# Substitutions in a minibinder against an AcrR family regulator

The target is an AcrR family DNA-binding transcriptional regulator from Actinomycetes.

Target sequence: MDRNRRILDAAAELFYEKGFHGTSVDELGTRAGVSGPAVYRHFAGKDEILAALFDEAMDILLAAVEPIHDGAGDDLERLIRHHVEFAIGNRHLVNVSQREDRSLVQPFKRRVDRRRKKYVEGWEAAVGRYLPDATSTQVSVVTQTCLGMIFSISYWPTSATKSSTLTDSVVAIALGGVDAAGR

Starting binder sequence: GLESFLALLSAHFSGDPDLRRKAAESDDDAFFAFFRRAQFVRRLAAMDGTEDEFPWDDPDAHYEAFARIFPDSSMSREEFVRRFREREREE

Predicted structure:
């Protein structure tokens, strides 16, 4: 694992534990197994590190919004499952992305906002294909409800995220809710 | 210009006095901290459409800022320019 990866992993943990403003570059270095000045050999400071974490989160999420066209139901289920697996497997990164948005330096915050909008639009497209008779307002409500439910996983007690049936249960709840909204 | 660039860099380094002190103990550490920050600020300027406001390809302009931020550094202008050119090629 290279030093950049170690620093990014340490940052996700520390920003989760102590917040962006509560974490020093020296602490990042210590957690990553390098000195504080050595962190600056790789990154311009905490603000670039935070930006890189947000980029990573958006890259992962956006990878799944393009449909494969296996059918609207299968496409939506795949998108939901991808998001659930991301939230479970990257809980520190997801939590930081939810709490530290206002700490992003401009113009990078505007870029993240545009990428989030693109992600939400991809979700709305998938929901709309699944519920072709739904109004744009209904599609938006369903989308925001699903995203909110799934992102909440990053705030759950760690013990609640250890169940082998968690992913299937959350996917079933989300799809059940989408089906109910379509009636 | 140089003064706008200095203001952005100074805000960053003044926010972490331990970094500034530790970087001043090593010319290498001071140079790398400066170079990484300058490259990041350049990317932000490019994203904002303001890249033309500073001569980013001019190592002497960068050295002027470096010398003000790290006045105790023993790195000469010539050594700074050499290292700046070297790091640019590696990117």
């Amino acid at each position: 694992m290279d030093r950049n990866r170690r620093i990014l992993d340490a940052a996700a943990e520390l920003f989760y534990e102590k917040g962006f403003h509560g974490t020093s570059v020296d602490e990042l270095g210590t957690r990553a197994g390098v000195s504080g000045p050595a962190v600056y050999r790789h990154f311009a400071g905490k603000d670039e590190i935070l930006a890189a974490l947000f980029d990573e989160a958006m890259d992962i999420l956006l990878a799944a919004v393009e449909p494969i066209h296996d059918g609207a139901g299968d496409d939506l289920e795949r998108l939901i499952r991808h998001h659930v697996e991301f939230a479970i497997g990257n809980r520190h990164l997801v939590n930081v992305s939810q709490r530290e948005d206002r700490s992003l330096v401009q113009p990078f915050k505007r870029r993240v906002d545009r990428r989030r909008k693109k992600y939400v639009e991809g979700w709305e497209a998938a929901v709309g294909r699944y519920l072709p008779d739904a109004t744009s307002t209904q599609v938006s409500v369903v989308t925001q409800t699903c995203l909110g439910m799934i992102f909440s996983i990053s705030y759950w007690p760690t013990s609640a995220t250890k169940s082998s049936t968690l992913t299937d249960s959350v996917v079933a709840i989300a799809l059940g809710g989408v089906d109910a909204a379509g009636r | 210009g140089l003064e706008s660039f200095l203001a952005l860099l100074s805000a960053h380094f003044s926010g972490d006095p331990d970094l500034r002190r530790k970087a001043a103990e090593s010319d290498d550490d001071a140079f790398f901290a400066f170079f990484r920050r300058a490259q990041f600020v350049r990317r932000l300027a490019a994203m904002d459409g303001t890249e033309d406001e500073f001569p980013w390809d001019d190592p002497d302009a960068h050295y002027e800022a470096f010398a003000r931020i790290f006045p105790d550094s023993s790195m000469s202008r010539e050594e700074f320019v050499r290292r700046f050119r070297e790091r640019e090629r590696e990117e």

Every complex here is a computed model, and every binding outcome is a prediction drawn from it, not a measurement.

1. Is R37Y an upgrade over the starting design, our first baseline? Arg37, in the binder's third helix, rests against target Ala44 and forms a salt bridge with target Asp47. No, it's a predicted downgrade. The variant has no reliable placement on the target, so its contacts are unknown, but a rigid aromatic ring may be a poor replacement for a flexible polar chain.

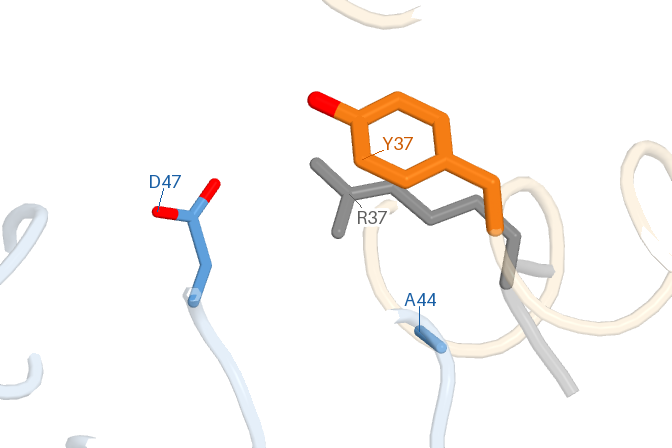
R37Y is shown beside target Ala44 and Asp47, with the old side chain gray, the new one orange and the target's residues blue. Throughout, dashed lines are the polar contacts of just the one model drawn; the text follows the consensus of the predictions, so the two can differ.

2. Does L44F raise binding? Binder Leu44, further along the same helix, lies against target Val105 and Pro107. It doesn't; it lowers predicted binding. No convincing complex emerges. Both side chains are hydrophobic, so the ring's size or shape is the likelier problem.

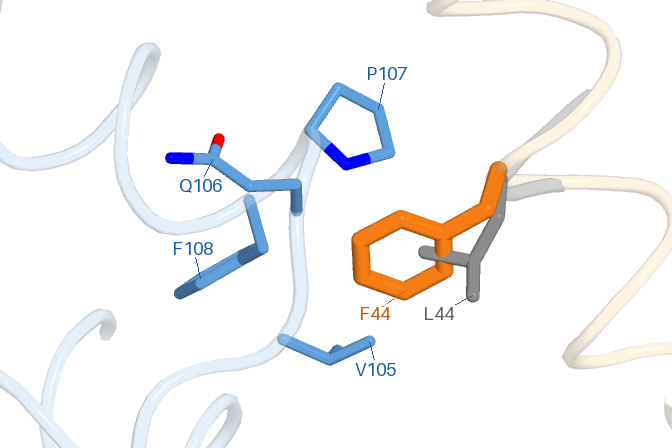
L44F is overlaid on the earlier design's pose, near target Val105, Gln106, Pro107 and Phe108.

3. How does binding shift, if at all, with R43S? Binder Arg43 makes a salt bridge with target Glu48. The prediction shifts downward, and the model cannot settle on a binding position. Serine is short and uncharged, so it presumably leaves that glutamate without a partner.

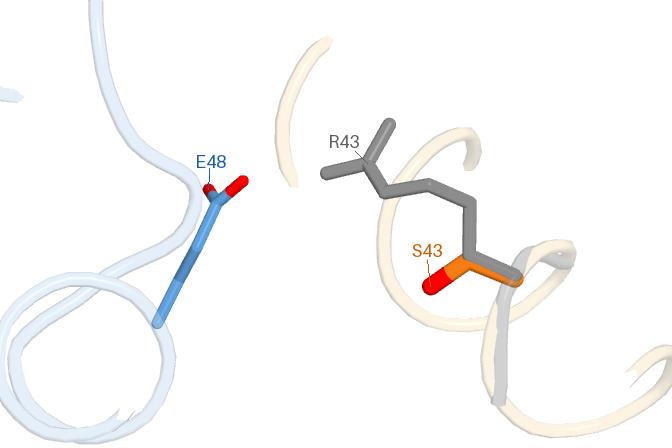
R43S is overlaid on the earlier design's pose, near target Glu48.

4. Is L2D/F32W an improvement over the baseline? Binder Leu2, in the first helix, has no lasting contact with the target, while Phe32, in the third, leans on target Arg41. Yes, a predicted improvement, and the pair enters the baseline. Asp2 also lacks a steady contact, and Trp32 stays against Arg41. Nearby, binder Asp28 gains a salt bridge to Arg41, and binder Arg36 meets target His42. The broader ring may help organize this patch, but neither substitution is tested alone, so neither can take the credit.

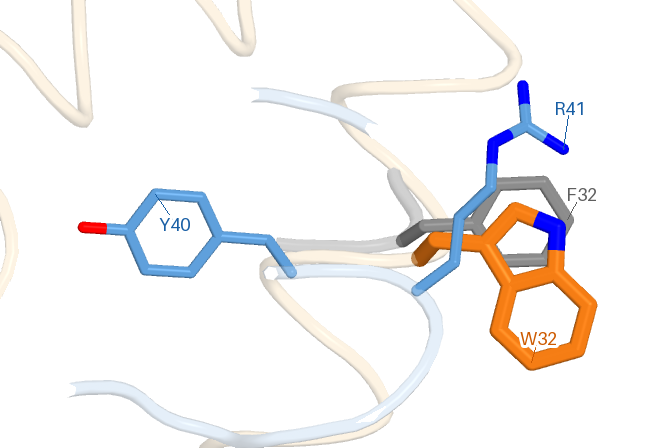
F32W is shown with target Tyr40 and Arg41.

5. What happens when the binder carries R43M/D48S? Binder Arg43 pairs with target Glu48, while binder Asp48 touches target Pro107 and pairs with target Arg110. Predicted binding deteriorates sharply, with no dependable model of the complex. Neutral side chains can form neither salt bridge, which probably explains the loss, although the share due to each is unknown.

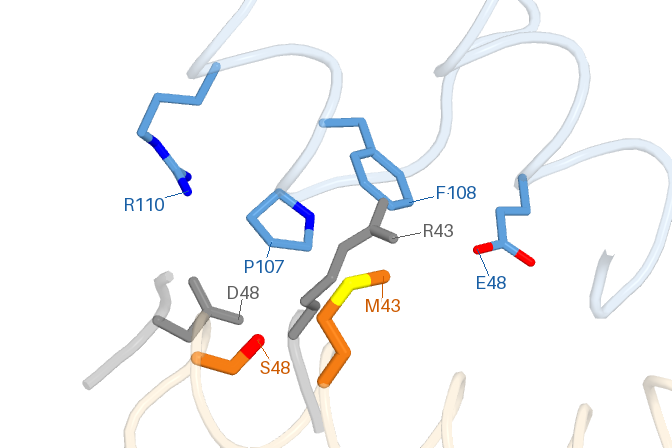
R43M/D48S is shown with target Glu48, Pro107, Phe108 and Arg110.

6. Is F40L an upgrade over the baseline? Binder Phe40, midway along the third helix, nestles among target Ala44, Asp47, Glu48 and Val105. No, it's a large predicted downgrade, and the variant cannot be placed with confidence. Leucine is still hydrophobic, but it probably lacks the reach and flat face needed to span those residues.

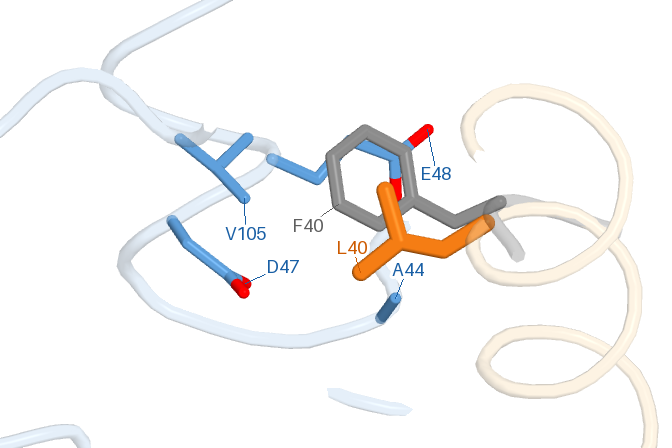
F40L is overlaid on the earlier design's pose, among target Ala44, Asp47, Glu48 and Val105.

7. Does L19M raise binding? Leu19, in the binder's second helix, sits against target Tyr40. It doesn't; predicted binding is about flat, and leucine stays. Met19 keeps that contact and adds a hydrogen bond from its backbone to Tyr40, while binder Asp18 no longer sits close to the like charge of target Asp26. These changes look helpful, so the contacts do not explain the level result.

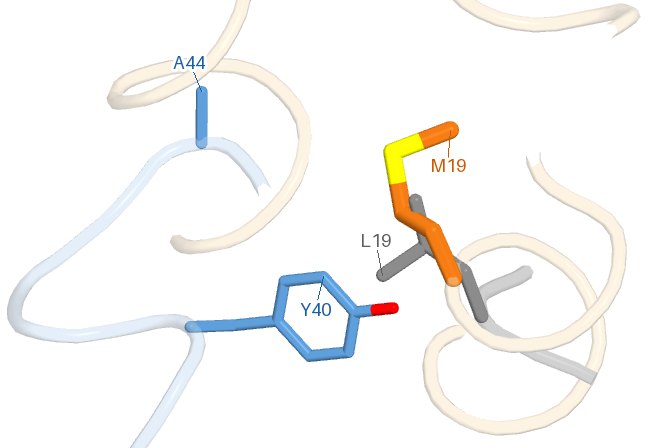
L19M is shown with target Tyr40 and Ala44.

8. How does binding shift, if at all, with R37N? Binder Arg37 still touches target Ala44 and pairs with target Asp47. The prediction shifts upward, and Asn37 is carried forward. It gives up the salt bridge but stays against Ala44 and hydrogen bonds to its backbone. Binder Ala33 also gains contact with target Tyr40, and binder Arg36 with Ala44. A well-placed backbone hydrogen bond seems to be worth more here than the charge pair.

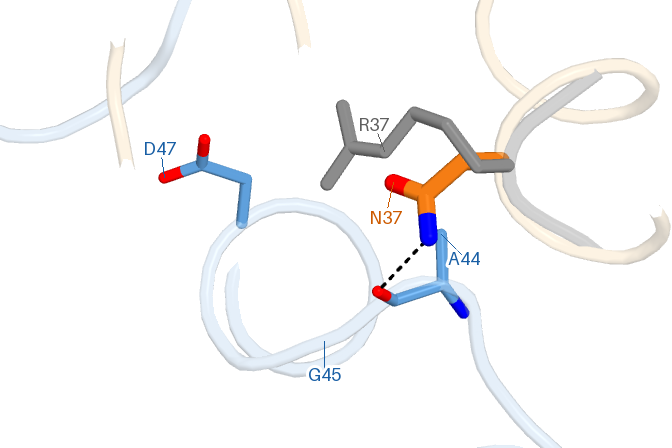
R37N is shown with target Ala44, Gly45 and Asp47.

9. Is L44N/D48L an improvement over the baseline? Binder Leu44 covers target Val105 and Pro107, and binder Asp48 touches that proline while bridging to target Arg110. No, it's a long step backward in predicted binding, with no trustworthy bound arrangement. The pair puts a polar amide on a hydrophobic patch and removes the charge facing an arginine. Either mismatch, or both, could be responsible.

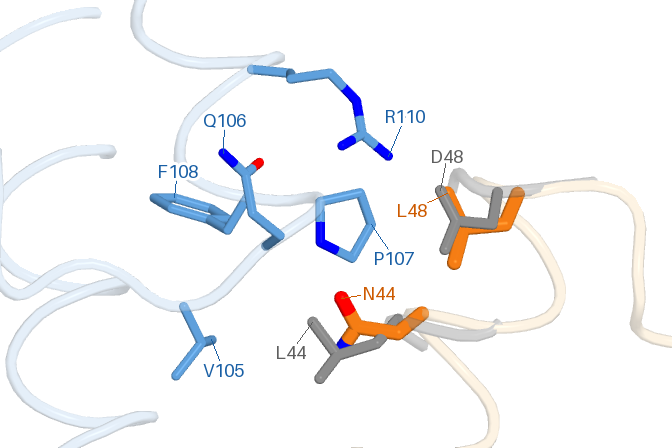
L44N/D48L is overlaid on the earlier design's pose, near target Val105, Pro107, Phe108 and Arg110.

10. What happens when the binder carries D29E/W32D? In the baseline, binder Asp29 touches target Pro37, and binder Trp32 lies against target Arg41. Computed binding deteriorates greatly, and the binder's position becomes uncertain. An aspartate near an arginine looks attractive, but it probably cannot replace the broad surface of a ring. The longer Glu29 may also contribute.

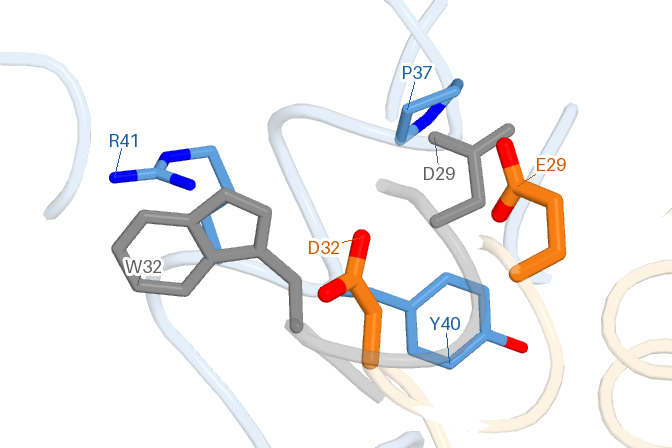
D29E/W32D is shown with target Pro37, Tyr40 and Arg41.

11. Is N37I an upgrade over the baseline? Binder Asn37 touches target Ala44 and hydrogen bonds to its backbone. No, it's a predicted downgrade. Ile37 still touches Ala44, but its hydrocarbon side chain cannot make the hydrogen bond, which suggests that the bond accounts for much of asparagine's benefit.

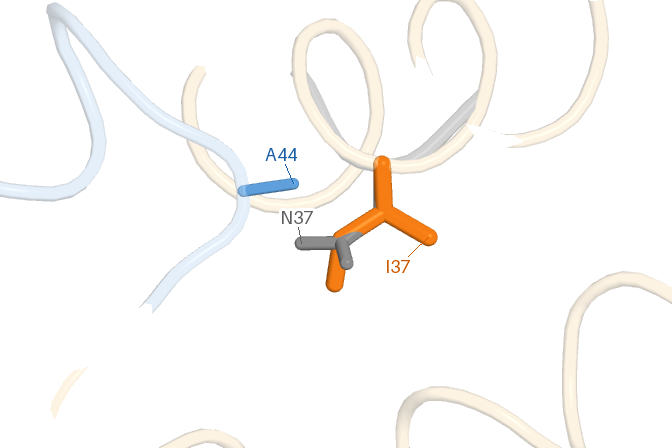
N37I is shown with target Ala44.

12. Does K22Y raise binding? Lys22, in the binder's second helix, lies against target Asp26 and forms a salt bridge with it. It does in the prediction, and Tyr22 joins the baseline. The tyrosine hydrogen bonds to Asp26 and spreads over target Gly36, Pro37 and Tyr40. Binder Asp18 now touches target Val25 and hydrogen bonds to its backbone, while binder Ala33 leaves Tyr40. Tyrosine probably helps by keeping a polar link while burying more surface.

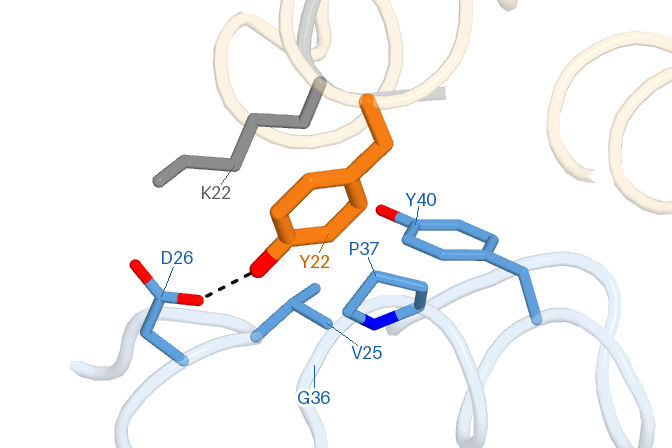
K22Y is shown with target Val25, Asp26, Gly36, Pro37 and Tyr40.

13. How does binding shift, if at all, with N37K? Binder Asn37 still holds target Ala44 through side-by-side contact and a bond to its backbone. Predicted binding shifts upward, so Lys37 is kept. It preserves both interactions. Elsewhere, binder Tyr22 settles against target Asp26, and binder Asp18 loses its packing against target Val25. Lysine fits the apparent preference for a hydrogen bond to Ala44, but the contacts do not clearly show why it beats asparagine.

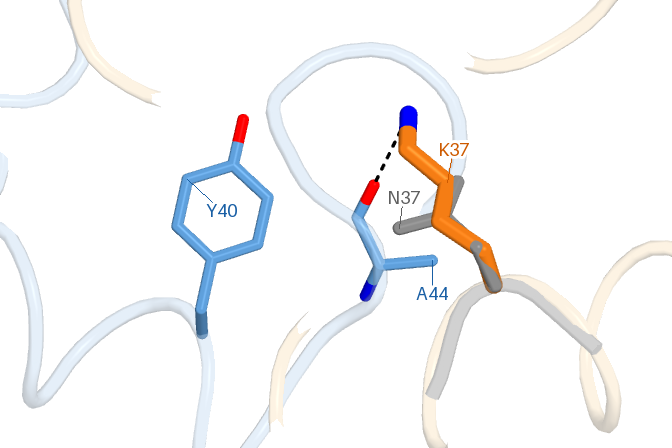
N37K is shown with target Tyr40 and Ala44.

14. Is D28V an improvement over the baseline? Binder Asp28, early in the third helix, forms a salt bridge with target Arg41. No, it's predicted to be on par, and aspartate stays. Val28 only grazes Arg41. The bridge therefore seems dispensable, perhaps because binder Trp32 and Arg36 already engage that residue.

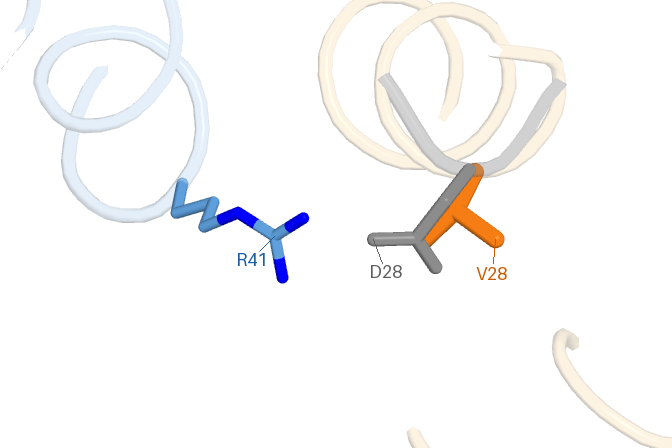
D28V is shown with target Arg41.

15. What happens when the binder carries L19A? Binder Leu19 rests on target Tyr40. Binding is predicted to improve, and Ala19 enters the baseline. It still touches Tyr40, and binder Asp18 regains its packing against target Val25. Since methionine made little difference here, a small side chain may let the second helix sit more comfortably than either large one.

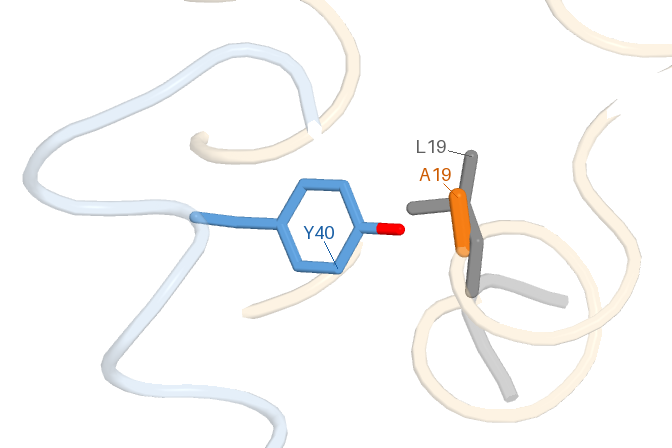
L19A is shown with target Tyr40.

16. Is L44M an upgrade over the baseline? Binder Leu44 contacts target Val105 and Pro107. No, it's a sideways move in predicted binding, and leucine stays. Met44 keeps Pro107 but trades Val105 for target Phe108. Binder Asp16 gains contact with target Tyr40, and binder Arg43 with Phe108. Meanwhile, binder Tyr22 loses its packing against target Val25 and Asp26 and its bond to the Asp26 backbone. Gains and losses may cancel, and flexible methionine seems to fit where rigid phenylalanine does not.

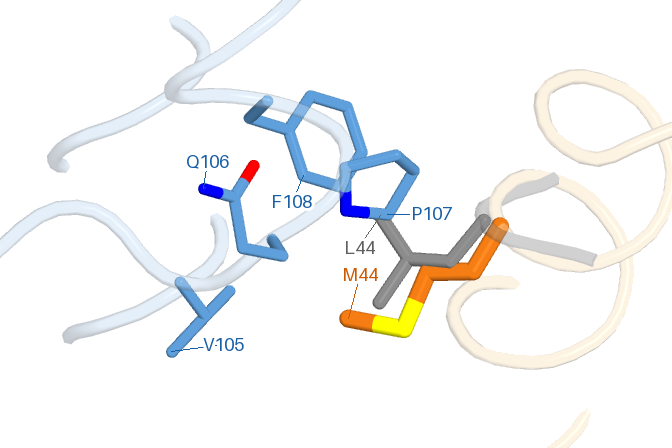
L44M is shown with target Val105, Gln106, Pro107 and Phe108.

The best design carries L2D/L19A/K22Y/F32W/R37K. Its predicted binding is far better than the starting design's, and its interface is modeled with confidence.

Final binder sequence: GDESFLALLSAHFSGDPDARRYAAESDDDAFWAFFRKAQFVRRLAAMDGTEDEFPWDDPDAHYEAFARIFPDSSMSREEFVRRFREREREE

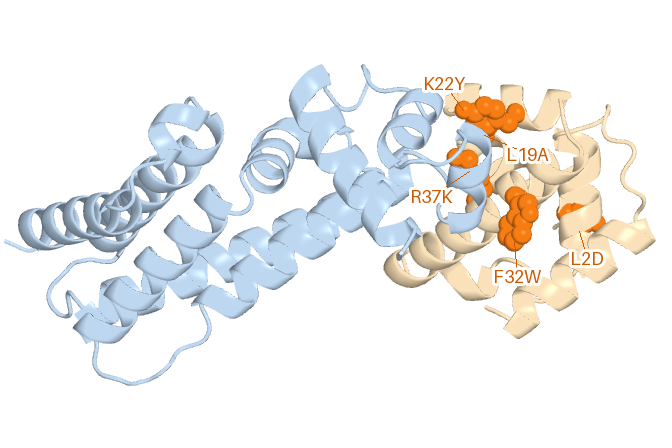
The final complex is shown with the target pale blue, the binder pale orange and the side chains that differ from the start as orange spheres.

The predictions favor a binder whose third helix carries most of the interface. They prefer phenylalanine to leucine at position 40, and leucine or methionine at 44, against target Pro107. Position 37 does best with a side chain that hydrogen bonds to the backbone of target Ala44, with lysine ahead of asparagine. Binder Arg43 is favored opposite target Glu48. Binder Asp48 opposite target Arg110 and binder Trp32 against target Arg41 also look worth keeping, though that evidence comes only from paired substitutions. Binder Arg36 and Met47 make broad contacts but are never varied.

On the second helix, the predictions favor tyrosine at 22, linking target Asp26 to the surface around target Pro37, and a small alanine at 19, against target Tyr40. Salt bridges need judging individually, since those from binder positions 22, 28 and 37 can be given up without predicted cost. The predictions argue against shrinking the ring at 40, adding one at 44, placing tyrosine or isoleucine at 37, or removing the charge at 43.